# Fitting a nanobody to the strands of a lipocalin-like protein

Let's begin with a phenylalanine. It lay on a strand of our target, a lipocalin-like domain-containing protein from Flavobacteriaceae, with a nanobody's CDR2 loop gathered around its ring. Every structure here, and every verdict on whether a change helped or hurt binding, was computed rather than measured.

The target: MKKILLTSVLLTLLYTSGFSQTLNTETLCKKWYLEKYEVMWVDYEPEEKEKNDYMLLKSDMTYMGLDEGIKTAGKWTFNTEKNYFTMFNDKGEAINFFIDKLSMNKMVLNIDIKEMDGVDIHYTTKE

The starting nanobody: EVQLVESGGGLVQAGGSLRLSCVASGITSLPKVMAWYRQPPGNERDWVATIKDETVVYADSVKGRFTVSRDNAKNTLYLQMNSLEPEDTATYYCWDQKNDIWGQGTLVTVSS

The two are predicted to dock like this:
Amino acid sequence: MKKILLTSVLLTLLYTSGFSQTLNTETLCKKWYLEKYEVMWVDYEPEEKEKNDYMLLKSDMTYMGLDEGIKTAGKWTFNTEKNYFTMFNDKGEAINFFIDKLSMNKMVLNIDIKEMDGVDIHYTTKE
Amino acid sequence: EVQLVESGGGLVQAGGSLRLSCVASGITSLPKVMAWYRQPPGNERDWVATIKDETVVYADSVKGRFTVSRDNAKNTLYLQMNSLEPEDTATYYCWDQKNDIWGQGTLVTVSS
Repeated sequence: MKKILLTSVLLTLLYTSGFSQTLNTETLCKKWYLEKYEVMWVDYEPEEKEKNDYMLLKSDMTYMGLDEGIKTAGKWTFNTEKNYFTMFNDKGEAINFFIDKLSMNKMVLNIDIKEMDGVDIHYTTKE
Repeated sequence: EVQLVESGGGLVQAGGSLRLSCVASGITSLPKVMAWYRQPPGNERDWVATIKDETVVYADSVKGRFTVSRDNAKNTLYLQMNSLEPEDTATYYCWDQKNDIWGQGTLVTVSS
């Protein structure tokens, strides 16, 4: 992996090293289990009713999941330029999930609703 | 303050078509997320369709018959209703998700 070196010398042939800014739907299209909440560097375990919560993002742009043990399903969309996805629920809401971190087995989201402001939600592919 | 005003409701025969409008005022552009709901007489309010950006999702009961669109130049959200059935009789509301604001509604009556 080549790194971008920032020096006092401007280089006209810079190699950008690292990953593309375009997120791959294959990386997102997995079953993600709720792992923990993080607020101001403090971790909080899911409550008993949330311990089995998950979201399954499918490549056909549908999702399934559990939210406090209740089955959910709907359509989702992905904005690759701004690194968020949107879930449309059966109550008519469209909720944005901003992707703070994404790897092959970890995902950290910030949910765009007032009650979750400042809360990082950690997901893992491990049960 | 954002205000929503629905219009275009009325009496229509089954199989007919009707276009509802929701005009947003107090803003320079339509809210990002808007939805249509309907409340049949004596019943709970039901979700009809939600639009965010260029994506529209519909309730199963209206899919294929109803179409949501927007005209940003007129700050207007539309609901095109085709192949209307008597069970579509309801007061139709538009909703601004961000501000949780509802219009006053427009009545649609579908006669057989």

Numbering ran sequentially along each chain, without an antibody scheme. Our phenylalanine was target Phe88, and against it sat the binder's Thr50, Lys52, Thr55 and Val57. Nearby, binder Tyr37, Thr50 and Gln97 hydrogen-bonded to the backbone of target Lys91, Gly92 and Ala94, respectively. A script chose the changes and applied them to the best design so far, which I'll call the template. All changes were in the binder.

## Asp53Gly/Thr55Val

In CDR2, Asp53 grazed target Tyr84, while Thr55 rested on target Thr77 and Phe88. With glycine and valine in their places, the prediction was a much worse binder. No reliable binding pose emerged. Glycine may have loosened the loop, but its effect could not be separated from valine's.

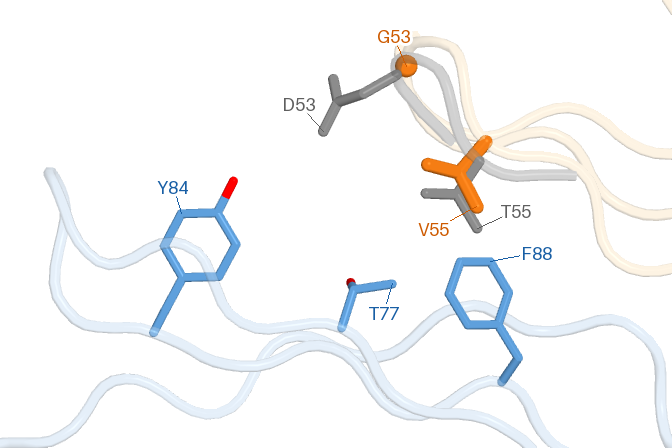
Asp53Gly/Thr55Val overlaid on the template's pose, with old side chains gray, new ones orange, and target Thr77, Tyr84 and Phe88 blue. Only one of the repeated predictions is pictured each time, with dashes for its possible hydrogen bonds; some don't hold up in repeat predictions, and the text doesn't count them.

## Lys52His/Thr55Val

This variant paired the same valine with histidine in place of Lys52, which hydrogen-bonded to target Tyr84 and lay across Thr86, Phe88 and Ala94. Introducing the pair was predicted to lower binding. The pose was uncertain; perhaps histidine lacked lysine's reach.

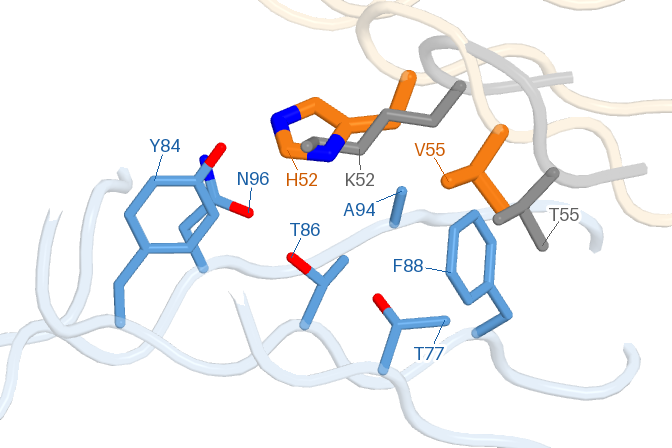
Lys52His/Thr55Val with target Thr77, Tyr84, Thr86, Phe88 and Ala94.

## Thr50Val/Thr55Ser

Thr50 in CDR2 touched target Phe88 and Gly92, bonding to the latter's backbone. The binder carrying valine here and serine at 55 was expected to underperform the template badly. It could not be placed with confidence. Valine has threonine's shape without its hydroxyl, so a lost hydrogen bond was one possible cause.

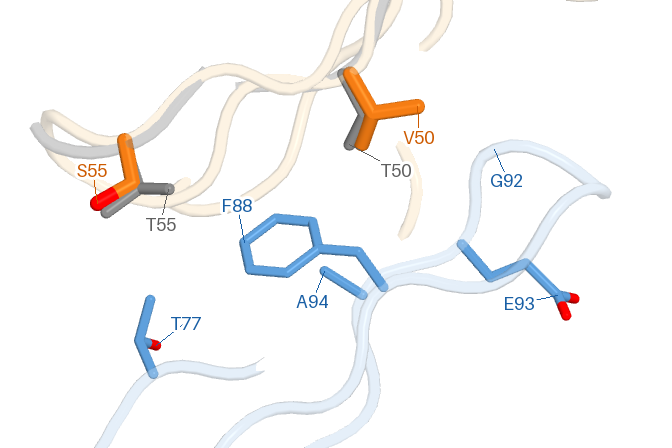
Thr50Val/Thr55Ser laid onto the template's pose, beside target Thr77, Phe88 and Gly92.

## Thr55Leu/Val57Ser

Val57, also in CDR2, leaned on target Lys75 and shared Phe88 with binder Thr55. With leucine at 55 and serine at 57, computed binding came out far weaker. There were no trustworthy contacts to inspect, though a small, polar serine would plausibly cover the ring less well.

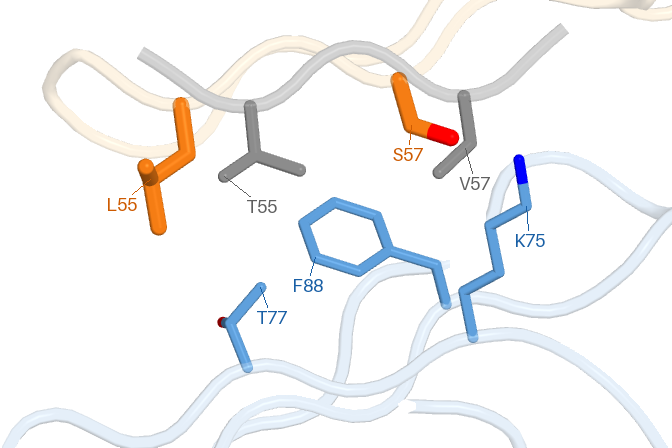
Thr55Leu/Val57Ser near target Lys75, Thr77 and Phe88.

## Asp53Glu/Thr55His

Here the acid brushing target Tyr84 grew by a carbon, and the threonine on target Thr77 and Phe88 became histidine. The variant's predicted standing was far below the template's. Without a dependable pose, contacts could not explain why.

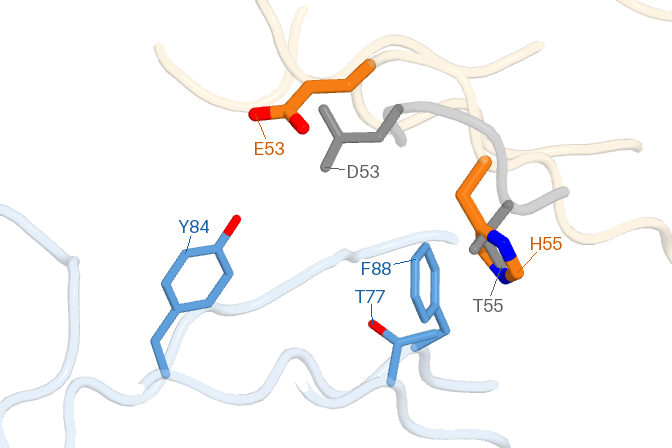
Asp53Glu/Thr55His beside target Thr77, Tyr84 and Phe88.

## Thr55Phe/Val57Trp

Two aromatic residues replaced the small side chains covering target Lys75, Thr77 and Phe88. This was probably a much worse binder, according to the prediction. No convincing complex formed, and tryptophan may have been too bulky for valine's space.

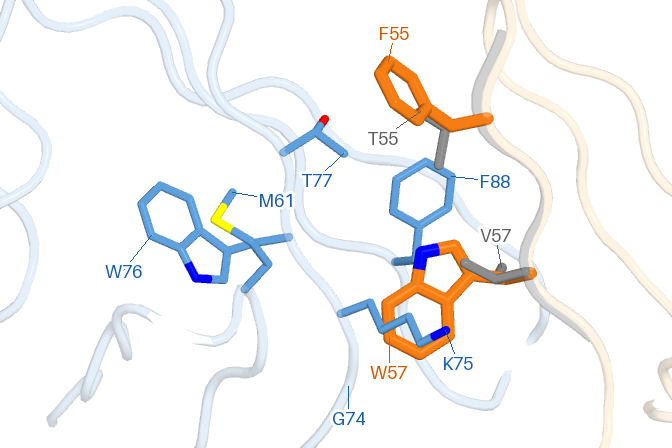
Thr55Phe/Val57Trp superimposed on the template's pose, with target Lys75, Trp76, Thr77 and Phe88.

## Val57Ile/Gln97Phe

In CDR3, Gln97 lay against target Glu93 and bonded to the backbone of Ala94. Introducing phenylalanine there, along with isoleucine at 57 over target Lys75 and Phe88, was predicted to lower binding sharply. The pose was unresolved. A phenyl ring cannot stand in for an amide's hydrogen bonding, which may have contributed.

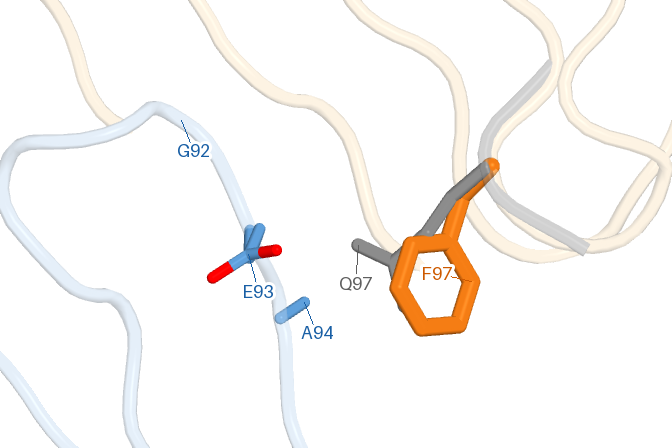
Gln97Phe laid onto the template's pose, near target Gly92, Glu93 and Ala94.

## Ala35Leu/Gln97Leu

Ala35 in CDR1 only skimmed target Gly92, close to where binder Gln97 met target Glu93 and Ala94. The binder carrying leucine at both positions fell far short of the template in predicted binding. Again no pose was credible. Both replacements of Gln97 had removed its amide, although crowding at 35 could also have explained this loss.

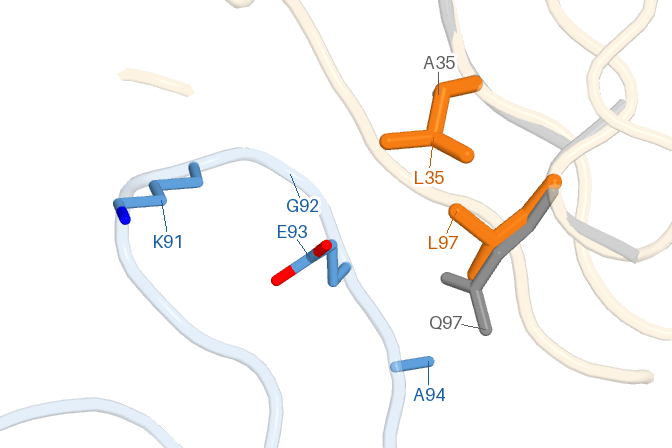
Ala35Leu/Gln97Leu overlaid on the template's pose, along target Lys91, Gly92, Glu93 and Ala94.

## Asp53Glu/Thr55Leu

Back in CDR2, glutamate replaced the aspartate near target Tyr84, and leucine replaced the threonine on target Thr77 and Phe88. With these, modelled binding came out much weaker. The placement was too uncertain to offer a reason, and the starting design remained the template.

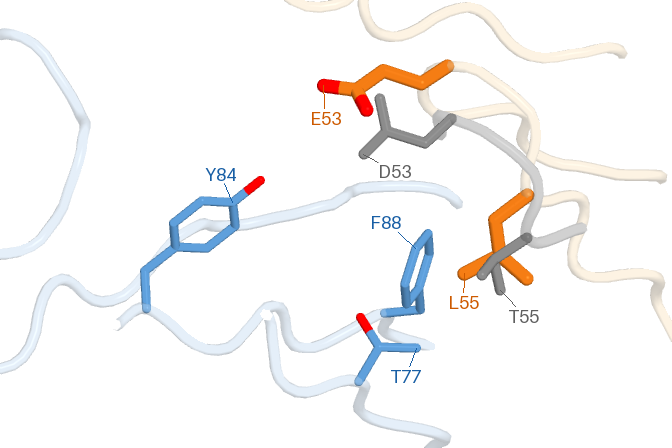
Asp53Glu/Thr55Leu with target Thr77, Tyr84 and Phe88.

## Thr55Phe/Val56Thr

Thr55, on target Thr77 and Phe88, became phenylalanine, while its neighbour Val56, which had no lasting target contact, became threonine. In predicted binding this variant stood above the template, and it took over that role.

Phe55 touched the same target residues, and Thr56 still made no steady contact. An aromatic ring plausibly gave target Phe88 a broader nonpolar partner, though Thr56 could have helped indirectly. The result also cast suspicion on tryptophan in the earlier Thr55Phe/Val57Trp pair.

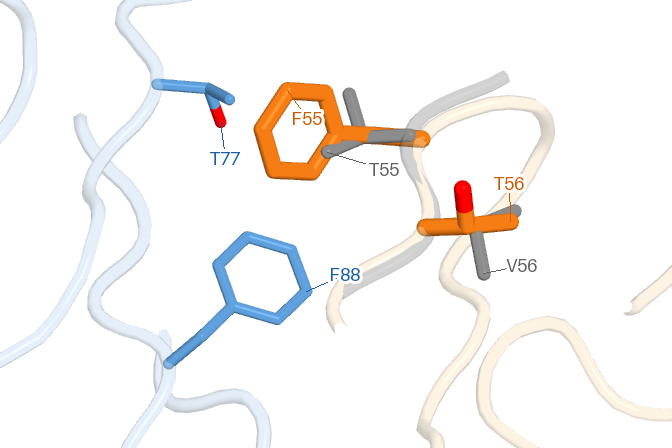
Thr55Phe/Val56Thr beside target Thr77 and Phe88.

## Lys52His/Phe55Val

In the new template, Lys52 stretched over target Thr86, Phe88 and Ala94, and Phe55 covered target Thr77 and Phe88. Changing them to histidine and valine gave what was predicted to be a worse binder. Val55 kept both partners, but His52 reached only Phe88. The shorter side chains probably covered less of the strands.

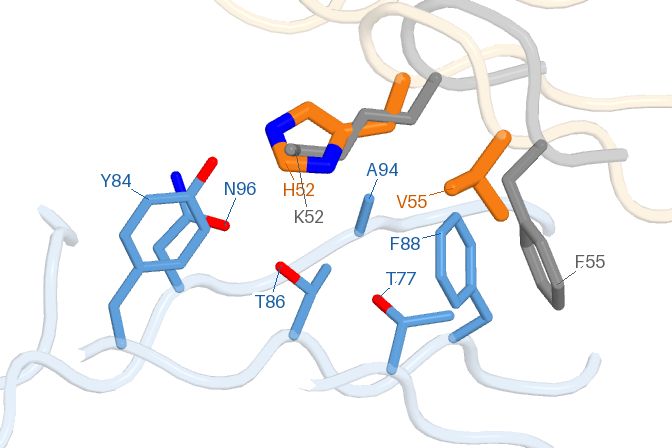
Lys52His/Phe55Val with target Thr77, Thr86, Phe88 and Ala94.

## Lys52Ala/Val57Ile

This time the lysine spanning target Thr86, Phe88 and Ala94 shrank to alanine, and the valine on target Lys75 and Phe88 grew to isoleucine. Introducing both was expected to reduce binding greatly. No reliable pose remained. Alanine may have left a gap, though isoleucine at 57 had now featured in two large losses.

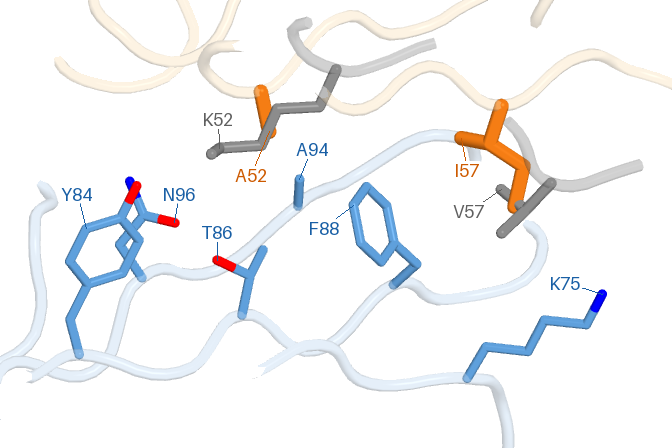
Lys52Ala/Val57Ile near target Lys75, Thr86, Phe88 and Ala94.

## Phe55Tyr/Val57Leu

Phe55 and Val57 together covered target Lys75, Thr77 and Phe88. The binder carrying tyrosine and leucine instead was predicted to trail the template by a wide margin. Its pose was unsettled, so I can only infer that this patch had little tolerance for an added hydroxyl, a longer branch, or both.

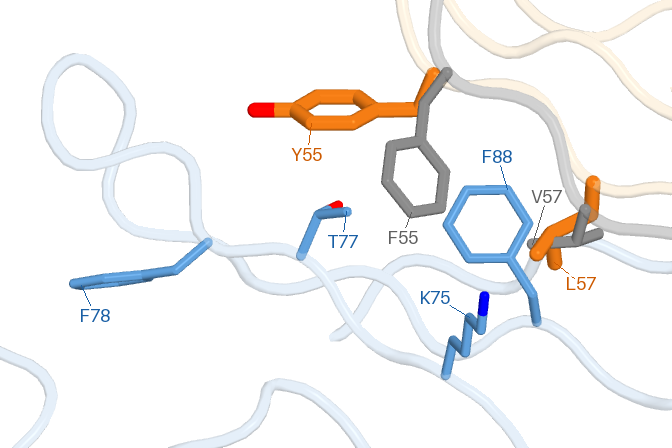
Phe55Tyr/Val57Leu beside target Lys75, Thr77, Phe78 and Phe88.

## Val33Thr/Lys52Gln

Val33 in CDR1 rested on target Ala94, which binder Lys52 also touched, along with target Thr86 and Phe88. With threonine at 33 and glutamine at 52, computed binding came out stronger, and this became the template.

Gln52 stayed against target Phe88 and hydrogen-bonded to Thr86 and Asn96, whereas Thr33 only grazed target Ala94. Elsewhere, binder Lys32 gained a hydrogen bond to target Tyr84, and binder Gln97 lost its packing against target Glu93. Glutamine seemed the likelier contributor, since its amide can both donate and accept hydrogen bonds, but it was not tested alone.

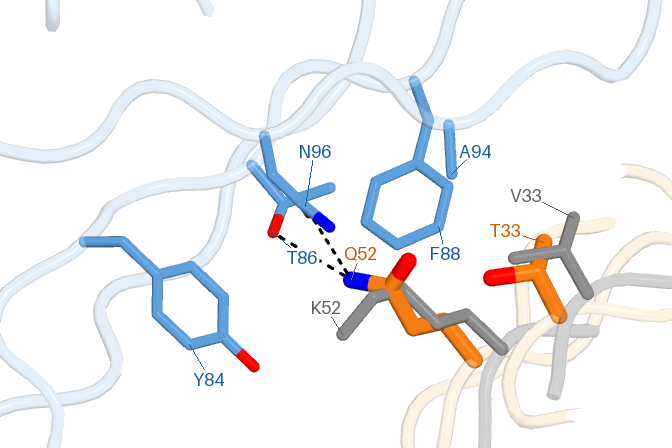
Val33Thr/Lys52Gln with target Tyr84, Thr86, Phe88, Ala94 and Asn96.

## Gln52Ser/Phe55Thr

Serine replaced the glutamine bridging target Thr86 and Asn96, and threonine replaced the ring on target Thr77 and Phe88. The variant's computed standing was far beneath the template's.

Ser52 kept target Phe88 and Asn96 but lost Thr86, and Thr55 retained only target Phe88. Binder Thr50 and Trp47 lost their packing on target Phe88 and Asp90, respectively, while binder Lys32 gave up its bond to target Tyr84 and sat near the like-charged Lys82. Binder Thr33 gained contacts with target Ala94 and Asn96, apparently too little to offset the thinner packing.

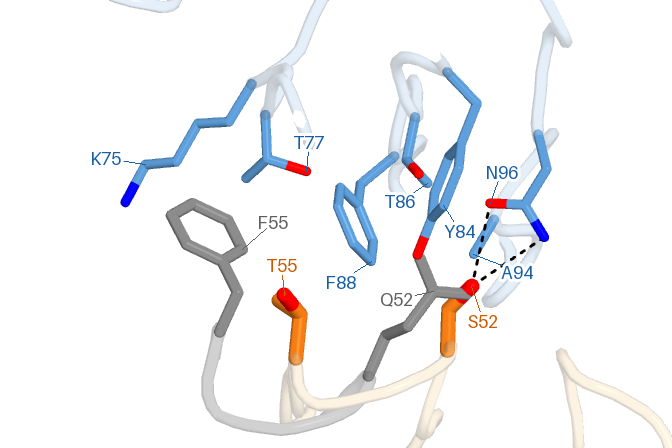
Gln52Ser/Phe55Thr near target Thr77, Thr86, Phe88 and Asn96.

## Lys32Glu/Thr33Val

In CDR1, Lys32 hydrogen-bonded to target Tyr84, and Thr33 lightly touched target Ala94. Reversing the charge at 32 and restoring valine at 33 gave a predicted better binder, so both changes were kept.

Val33 settled back onto target Ala94, Gln52 added packing against target Thr86, and Glu32 merely brushed target Tyr84 and Asn96. The restored nonpolar contact may have helped. So may the removal of a positive charge that had approached target Lys82 in some earlier models, although no salt bridge appeared.

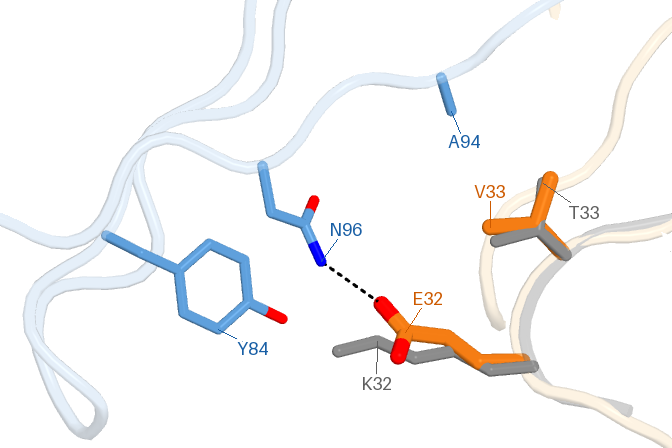
Lys32Glu/Thr33Val beside target Tyr84, Ala94 and Asn96.

## Lys32Glu/Lys52Gln/Thr55Phe/Val56Thr together

That variant was the best overall: EVQLVESGGGLVQAGGSLRLSCVASGITSLPEVMAWYRQPPGNERDWVATIQDEFTVYADSVKGRFTVSRDNAKNTLYLQMNSLEPEDTATYYCWDQKNDIWGQGTLVTVSS

It was predicted to bind far better than the starting nanobody, with moderate confidence in the modelled interface.

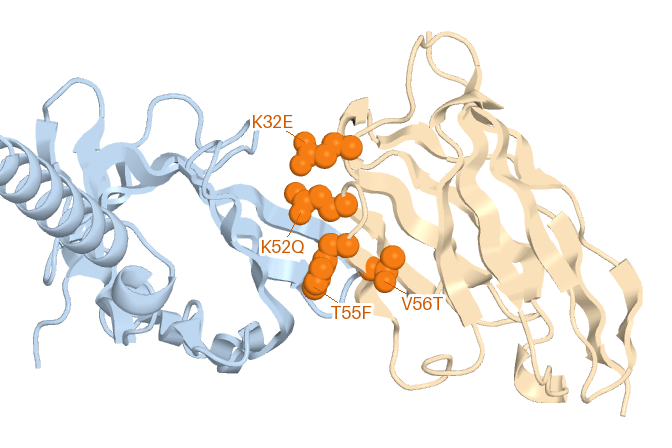
The whole final complex, with the target pale blue, the binder pale orange, and side chains that differ from the start as orange spheres.

So what did this target want? The predictions favored a close nonpolar fit around its Phe88, supplied by binder Phe55 and Val57 with Thr50 alongside. At binder position 52 they favored glutamine, long enough to touch that ring and bond to target Thr86 and Asn96. In CDR1, the preferred combination was glutamate at 32 with valine at 33, resting on target Ala94.

The best design also kept the hydrogen bonds from binder Tyr37, Thr50 and Gln97 to the target's backbone. Binder Trp47 lay against the target's Asp90 to Gly92 stretch, and binder Trp95 against target Glu93.

Because changes always came in pairs, the warnings remained tentative. The predictions disfavored variants that put alanine, serine or histidine at 52, made 50 or 97 nonpolar, enlarged Ala35, or replaced Asp53, Phe55 or Val57, even with close chemical relatives.